# Mutating a nanobody against a stress-response A/B barrel protein

The target is a stress-response A/B barrel domain-containing protein from Hypocreomycetidae.

Target sequence: MSGKITRVTLFKIPKPEDQQHLIDLYKQMPQKATKDGKPYIVSVQAGKAKADQRSQGFTIVAISTFASQEDFNYYDTQCAAHLELRTFAKSVNEGVAMIYFENEIV

Starting nanobody, numbered sequentially along the chain: QVQLVESGGGLVQPGGSLRLSCAASGRTFGKFLANWVRQPPGKGLEWVSGINANGKDKTYADSVEGRFTIIRDNDKKMVYLQMTSLKTEDTAVYYCAKGDDDDDLFGLFYEGQGTQVTVSS

Folding the sequences together gives this model.
Amino acid sequence: MSGKITRVTLFKIPKPEDQQHLIDLYKQMPQKATKDGKPYIVSVQAGKAKADQRSQGFTIVAISTFASQEDFNYYDTQCAAHLELRTFAKSVNEGVAMIYFENEIV
Amino acid sequence: QVQLVESGGGLVQPGGSLRLSCAASGRTFGKFLANWVRQPPGKGLEWVSGINANGKDKTYADSVEGRFTIIRDNDKKMVYLQMTSLKTEDTAVYYCAKGDDDDDLFGLFYEGQGTQVTVSS
């Protein structure tokens, strides 16, 4: 069984400048987020939603991969770089959805 | 469960230095991500710096990188923010905060009055 965790977060962020700032924060995450002094996030992708009615008002998606449940939990409870990102997102968003999972189709 | 009390603010000239202190109470202080946030005049909260529970990993907002240092002493239940090369844009009320992971967008938990830093000629 893998142990890798994929996290998908959707944001409703109405202002384009705030969307770009969140993208810039995600761009910094692979290097800025550390555990025991080392980068620990396997990968980060983030982008602005393309126009589509089915997006239900979500404007940003981020997809992050972690090597383990432990690293995912660290991201939520101990990672200051992630807290910086969450603090900004909280100030500008109108809604958030998050799910995470282990890939079942490998 | 944890009480946080800030001190050490004051009036300084640009280029000056200050060290902010945060005294914590409660048994679980050493298990929390600790942070400094600030509120500039007429603006919302801005995250400044964080340090994980064991103190090995520190992160800074770009605007303070290289000028501020976060330090924690779990034995004394203290968090510090050593500020140098202060600029007028660093003027704010500074709060010590712990991260909270109970909702989809974690709120910062802070209960203190904060400590005022004013950087002015």
């Amino acid at each position: 069984m893998s142990g890798k965790i994929t996290r998908v977060t959707l944001f409703k962020i109405p202002k384009p400048e705030d969307q770009q700032h969140l993208i810039d924060l995600y761009k910094q995450m692979p290097q800025k987020a550390t555990k025991d002094g080392k980068p620990y996030i396997v990968s980060v992708q983030a982008g602005k939603a393309k126009a589509d009615q089915r997006s239900q008002g979500f404007t940003i998606v981020a997809i992050s991969t972690f090597a383990s449940q432990e690293d995912f939990n660290y991201y939520d409870t101990q990672c200051a770089a992630h807290l910086e990102l969450r603090t900004f997102a909280k100030s500008v968003n109108e809604g958030v959805a998050m799910i995470y999972f282990e890939n079942e189709i490998v | 469960q944890v009480q946080l009390v800030e001190s050490g603010g004051g009036l300084v000239q640009p280029g000056g230095s200050l060290r902010l202190s945060c005294a914590a109470s409660g048994r679980t202080f050493g298990k929390f991500l600790a942070n400094w946030v600030r509120q500039p005049p007429g603006k919302g909260l801005e995250w400044v710096s964080g340090i994980n529970a064991n103190g090995k990993d520190k992160t800074y907002a770009d605007s303070v990188e290289g000028r501020f240092t976060i330090i924690r002493d779990n034995d004394k239940k203290m968090v510090y923010l050593q500020m140098t090369s202060l600029k007028t844009e660093d003027t704010a009320v500074y709060y010590c905060a712990k991260g909270d992971d109970d909702d989809d967008l974690f709120g910062l938990f802070y209960e203190g009055q904060g400590t005022q830093v004013t950087v002015s000629s």

All structures and outcomes here are computed predictions, and none has been checked by experiment.

## 1. F32->Y

The mutation F32->Y leaves the modelled interaction about the same. Binder F32 only grazes target Q78, and tyrosine does likewise, so the added hydroxyl appears to find no useful partner. The starting nanobody remains the parent sequence, the one from which the next variant is made.

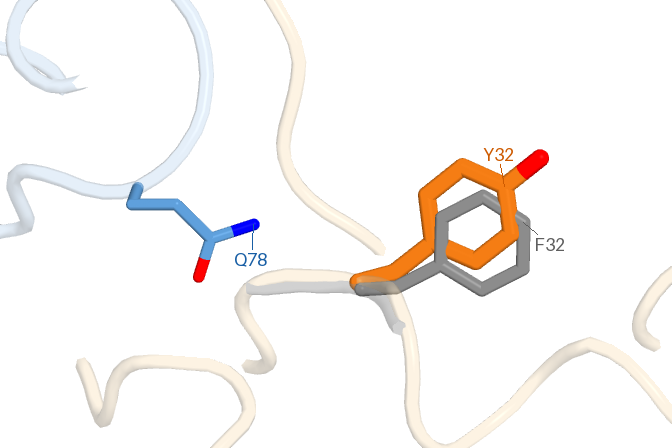
F32->Y beside target Q78, with the old side chain in gray, the new one in orange and the target in blue. Dashes in these pictures mark polar contacts in a single prediction; only those that persist from model to model count as bonds in the text.

## 2. N52->R

With N52->R, the modelled interaction gets much weaker. In the parent sequence, N52 hydrogen-bonds to target Y74 and rests against target Q78. The variant cannot be placed reliably on the target, so its contacts are unknown. A long, charged arginine probably cannot reproduce the fit of a compact amide, and N52 stays.

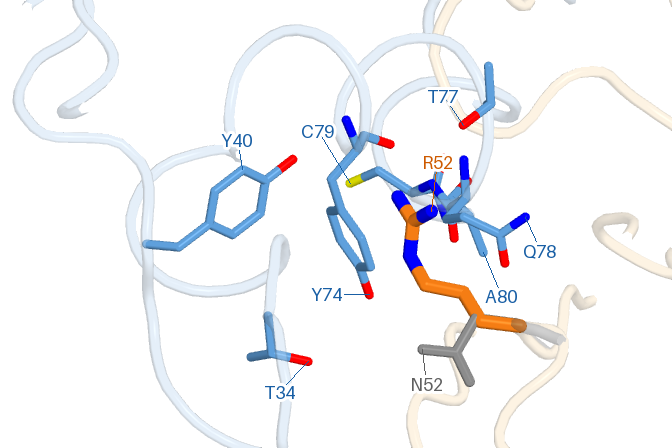
N52->R laid onto the parent's pose, among target residues including Y74, T77 and Q78.

## 3. D57->H

D57->H is far inferior by the score and is discarded. Binder D57 lies against T34 and K35 in a target loop, hydrogen-bonding to target T34 and Y74 and to the backbone of target D36 and G37. Histidine yields no trustworthy binding geometry. A carboxylate is well suited to accepting bonds from backbone NH groups, an arrangement that a bulkier ring is unlikely to copy.

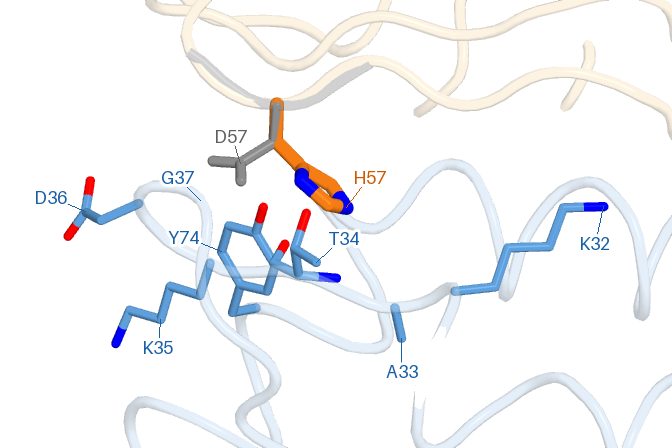
D57->H overlaid on the parent's pose, with target residues K32 to G37 and Y74.

## 4. D57->N

The variant D57->N has a much weaker modelled interaction, so aspartate is retained. Binder D57 sits near the like charge of target D36, and a neutral side chain of similar shape might be expected to relieve repulsion. Instead, the complex becomes uncertain. Asparagine replaces an acceptor oxygen with a donor NH2 group, which may cost more in hydrogen bonding than it saves in repulsion.

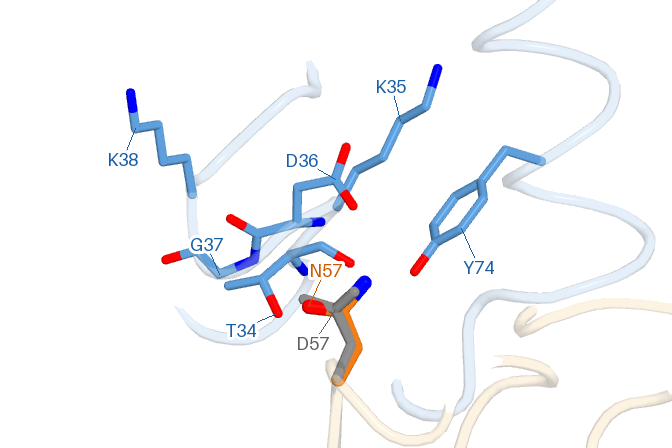
D57->N laid onto the parent's pose, next to target residues T34 to K38 and Y74.

## 5. D57->S

By the score, D57->S is also far inferior, and it is dropped. No dependable arrangement of the two chains emerges. Serine can form hydrogen bonds, but it is uncharged and probably too short to bridge the target loop and Y74 as aspartate does. Excess bulk therefore cannot explain all the losses at this position.

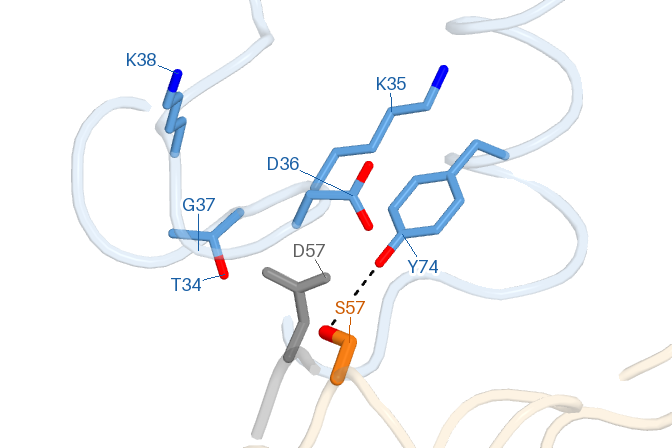
D57->S with target Y74 and the stretch from T34 to K38.

## 6. L33->F

L33->F makes the modelled interaction much weaker. Binder L33 nestles against target Q78, C79, A80 and L83, whereas the phenylalanine variant has no reliable placement. Both side chains are hydrophobic, which suggests that this patch selects for size and shape as well. The parent sequence keeps its leucine.

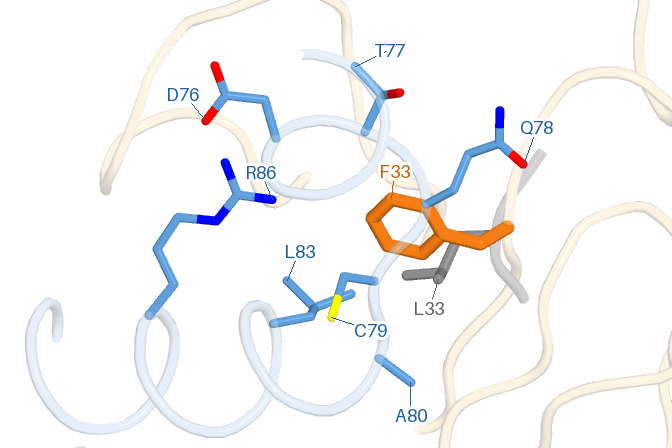
L33->F among target residues including Q78, C79, A80 and L83.

## 7. L33->Y

The L33->Y variant is far inferior to the parent sequence by the score and is set aside. Its structure is too uncertain to show what replaces leucine's contacts around target A80 and L83. Tyrosine presumably fits as awkwardly as phenylalanine, while adding a hydroxyl that would be costly to bury without a partner.

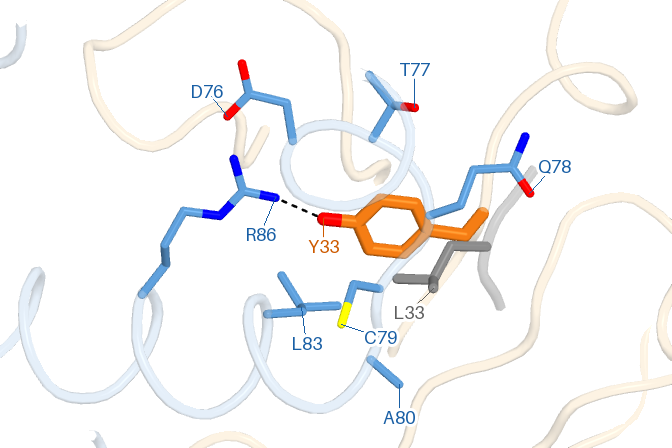
L33->Y with target residues D76 to A80, L83 and R86.

## 8. I51->L

The modelled interaction gets weaker with I51->L, so I51 is kept. Either side chain makes only glancing contact with target A80. Elsewhere, binder D57 gains a hydrogen bond to the backbone of target K35, while binder W47 loses its packing against target T87. The altered branching may act indirectly, by shifting how neighbouring binder residues meet the target.

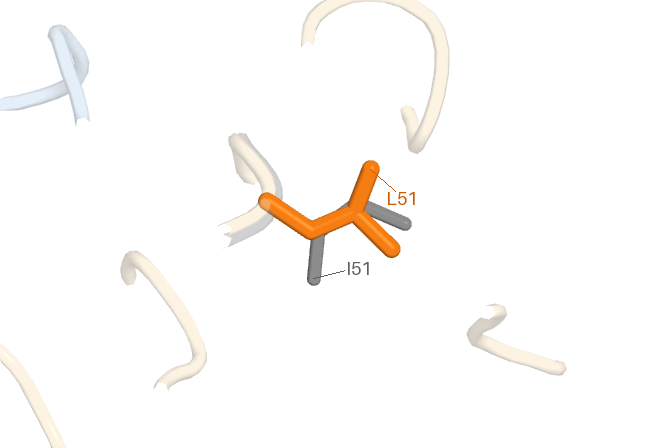
I51->L, with no target residue near enough to be drawn.

## 9. F106->Q

The modelled interaction gets stronger with F106->Q, and this variant becomes the parent sequence. F106, in the nanobody's third binding loop, lay against target R86, but glutamine has no lasting target contact. Binder T59 gains a hydrogen bond to the backbone of target A81. Meanwhile, binder W47, D101 and L108 lose packing against target A80, T77 and L83, respectively.

These contacts do not readily explain the gain. One possibility is that removing the ring lets the nanobody settle more favourably.

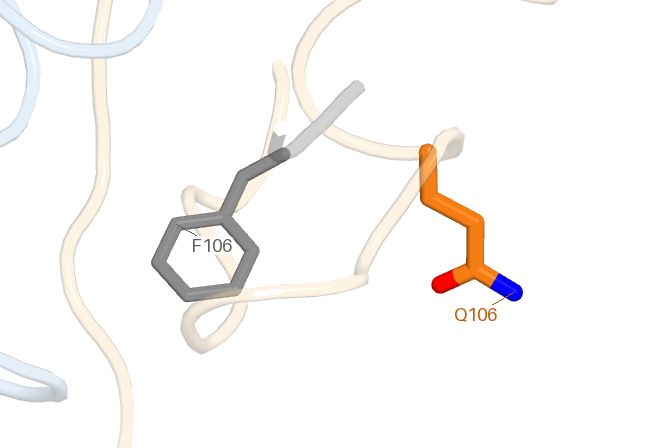
F106->Q with the old binder laid onto the new pose and no target residue close enough to draw.

## 10. L105->E

L105->E is inferior by the score to the new parent sequence and is not carried forward. Binder L105 only brushes target K90 at this stage. Glutamate could in principle pair with that lysine, yet it forms no persistent contact with the target. An opposite charge nearby does not guarantee a salt bridge, especially between flexible side chains that water can solvate.

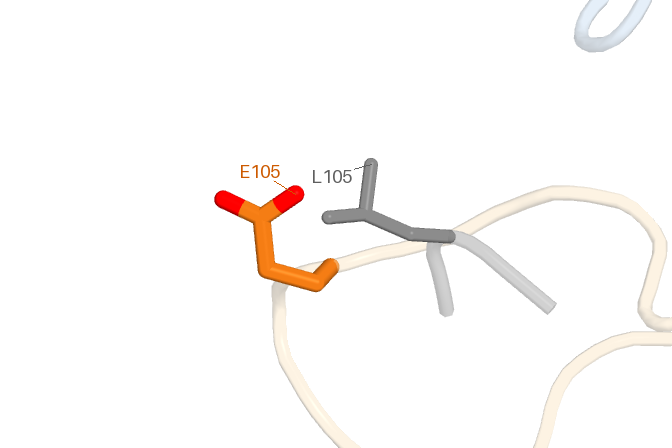
L105->E with the old binder overlaid on the new pose and no target residue within drawing range.

## 11. D100->G

After D100->G, the modelled interaction is much weaker, and the parent sequence stands. Binder D100 lightly touches target D76 and R86, while glycine just reaches target T77. Binder N35 and W47 lose packing against target L83 and T87, respectively. New contacts form from binder W47 to target A80, binder L108 to target L83, and binder D57 to the backbone of target K35.

This mixed exchange does not account for so large a loss. Glycine may loosen a loop whose shape matters.

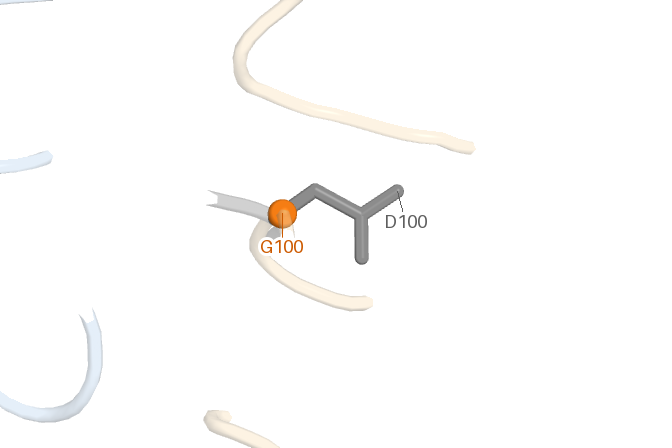
D100->G, with no target residue close enough to appear.

## 12. I51->F

I51->F proves far inferior by the score and is rejected. Binder I51 hardly meets target A80, yet with phenylalanine the model finds no convincing way to dock the nanobody. Together with the leucine result, this suggests that isoleucine supports the binder's own structure next to N52.

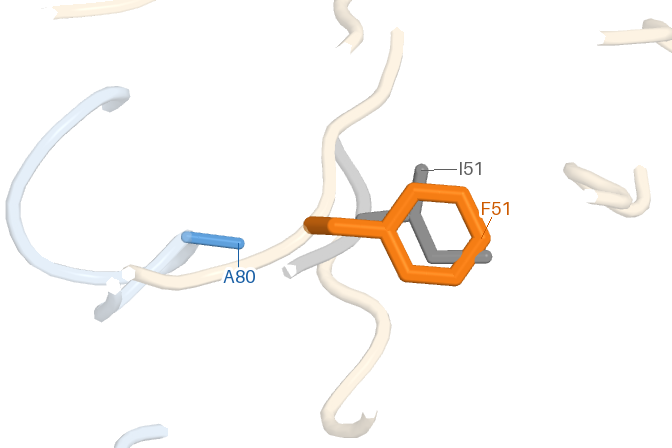
I51->F laid onto the parent's pose, beside target A80.

## 13. D102->I

D102->I gives a weaker modelled interaction, so D102 remains. The backbone of binder D102 hydrogen-bonds to target K90, whereas isoleucine leans on target T87 instead. The bond from binder T59 to the backbone of target A81 also disappears. The new packing apparently does not repay the lost hydrogen bonds.

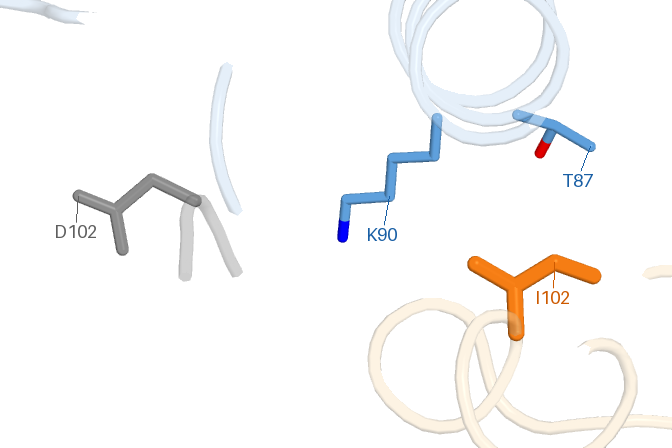
D102->I with target T87 and K90, the old binder laid onto the new pose.

## 14. A53->G

A53->G is superior by the score and joins F106->Q in the parent sequence. Binder residue 53 hydrogen-bonds to target Q78 through its backbone both before and after the mutation, so the contacts leave the gain unexplained. Losing the methyl group may ease a tight fit, or glycine may let the loop adopt a less strained conformation.

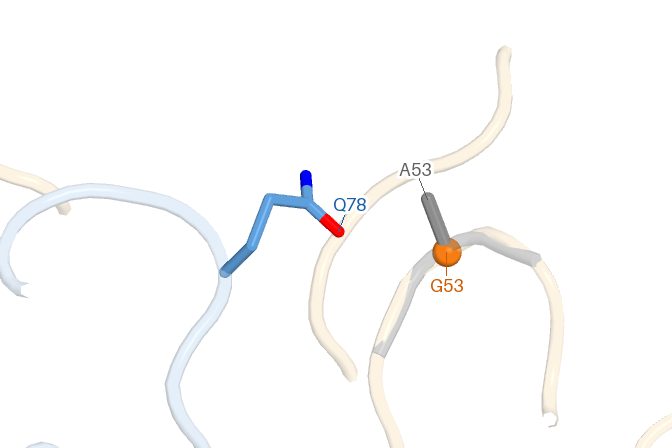
A53->G next to target Q78.

## 15. L33->D

The modelled interaction becomes much weaker with L33->D, which is not adopted. In the current parent sequence, L33 contacts target T77 through A80 as well as L83. The aspartate variant cannot be positioned with confidence, plausibly because it puts a charge where nonpolar packing is needed. Alongside the aromatic variants, this points to a need for both leucine's shape and its hydrophobicity.

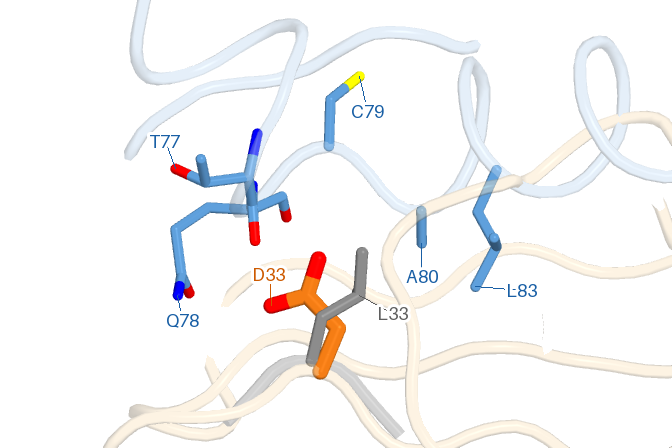
L33->D overlaid on the parent's pose, with target residues T77 to A80 and L83.

## 16. N52->T

By the score, N52->T is far inferior, and asparagine stays. The prediction is too unsettled to assign contacts to threonine. Being shorter and branched, it may fail to reach target Y74 while lying against target Q78 as N52 does. Since arginine also fares badly, polarity alone seems insufficient here.

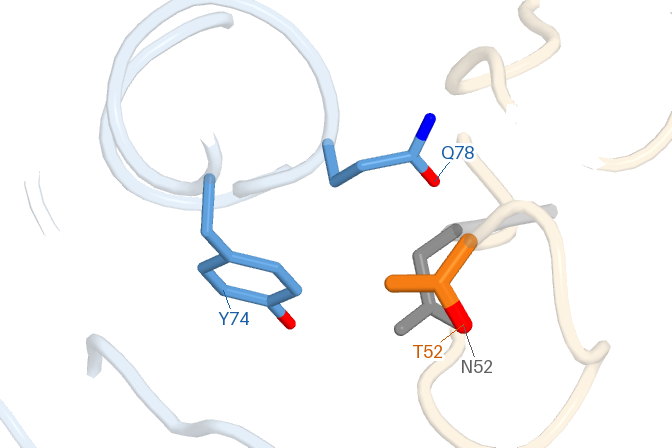
N52->T with target Y74 and Q78.

## 17. D57->Y

D57->Y leaves the modelled interaction much weaker and is discarded. No credible complex replaces the one in which binder D57 links the target loop to Y74. As with histidine, asparagine and serine, the likely cause is the loss of a compact carboxylate that accepts hydrogen bonds from several directions.

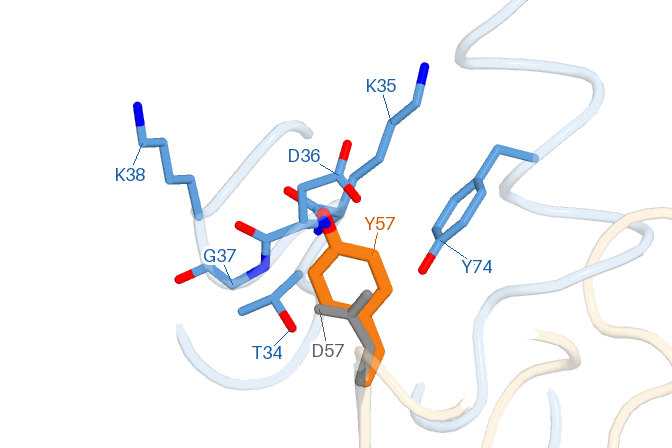
D57->Y laid onto the parent's pose, near target residues T34 to K38 and Y74.

## What the target wants from a binder

The best design overall carries A53->G + F106->Q. It is far superior to the starting nanobody by the score, and its interface is predicted with moderate confidence.

Final sequence: QVQLVESGGGLVQPGGSLRLSCAASGRTFGKFLANWVRQPPGKGLEWVSGINGNGKDKTYADSVEGRFTIIRDNDKKMVYLQMTSLKTEDTAVYYCAKGDDDDDLQGLFYEGQGTQVTVSS

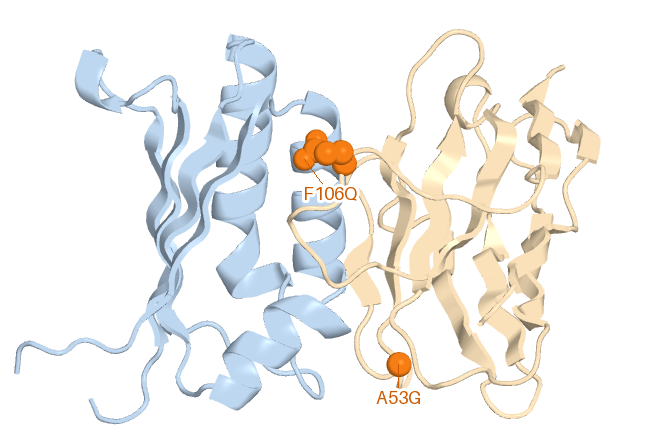
The whole final complex, with the target in pale blue, the binder in pale orange and the mutated positions as orange spheres.

The predictions favor a core of binder L33, N52 and D57. Position 33 calls for a medium-sized aliphatic side chain against target T77 to A80 and L83. Position 52 suits a small amide that bonds to target Y74 and rests on Q78. Position 57 needs aspartate for target Y74 and the T34 to G37 loop, despite the neighbouring negative charge.

Around that core, binder K56 and D62 form modelled salt bridges with target D36 and K32, respectively. Binder T59 and Y60 also engage target K32, while binder N35 and W47 pack along the target helix bearing L83, E84 and T87. None of these binder positions is mutated here, so their individual importance is unknown.

The predictions also favor glycine at binder position 53 and glutamine over phenylalanine at 106, with I51, D100, D102 and L105 retained. Phenylalanine and tyrosine serve about equally at 32. They argue against aromatic rings or a negative charge at 33, against replacing N52 or D57, and against assuming that a residue with little target contact is free to change.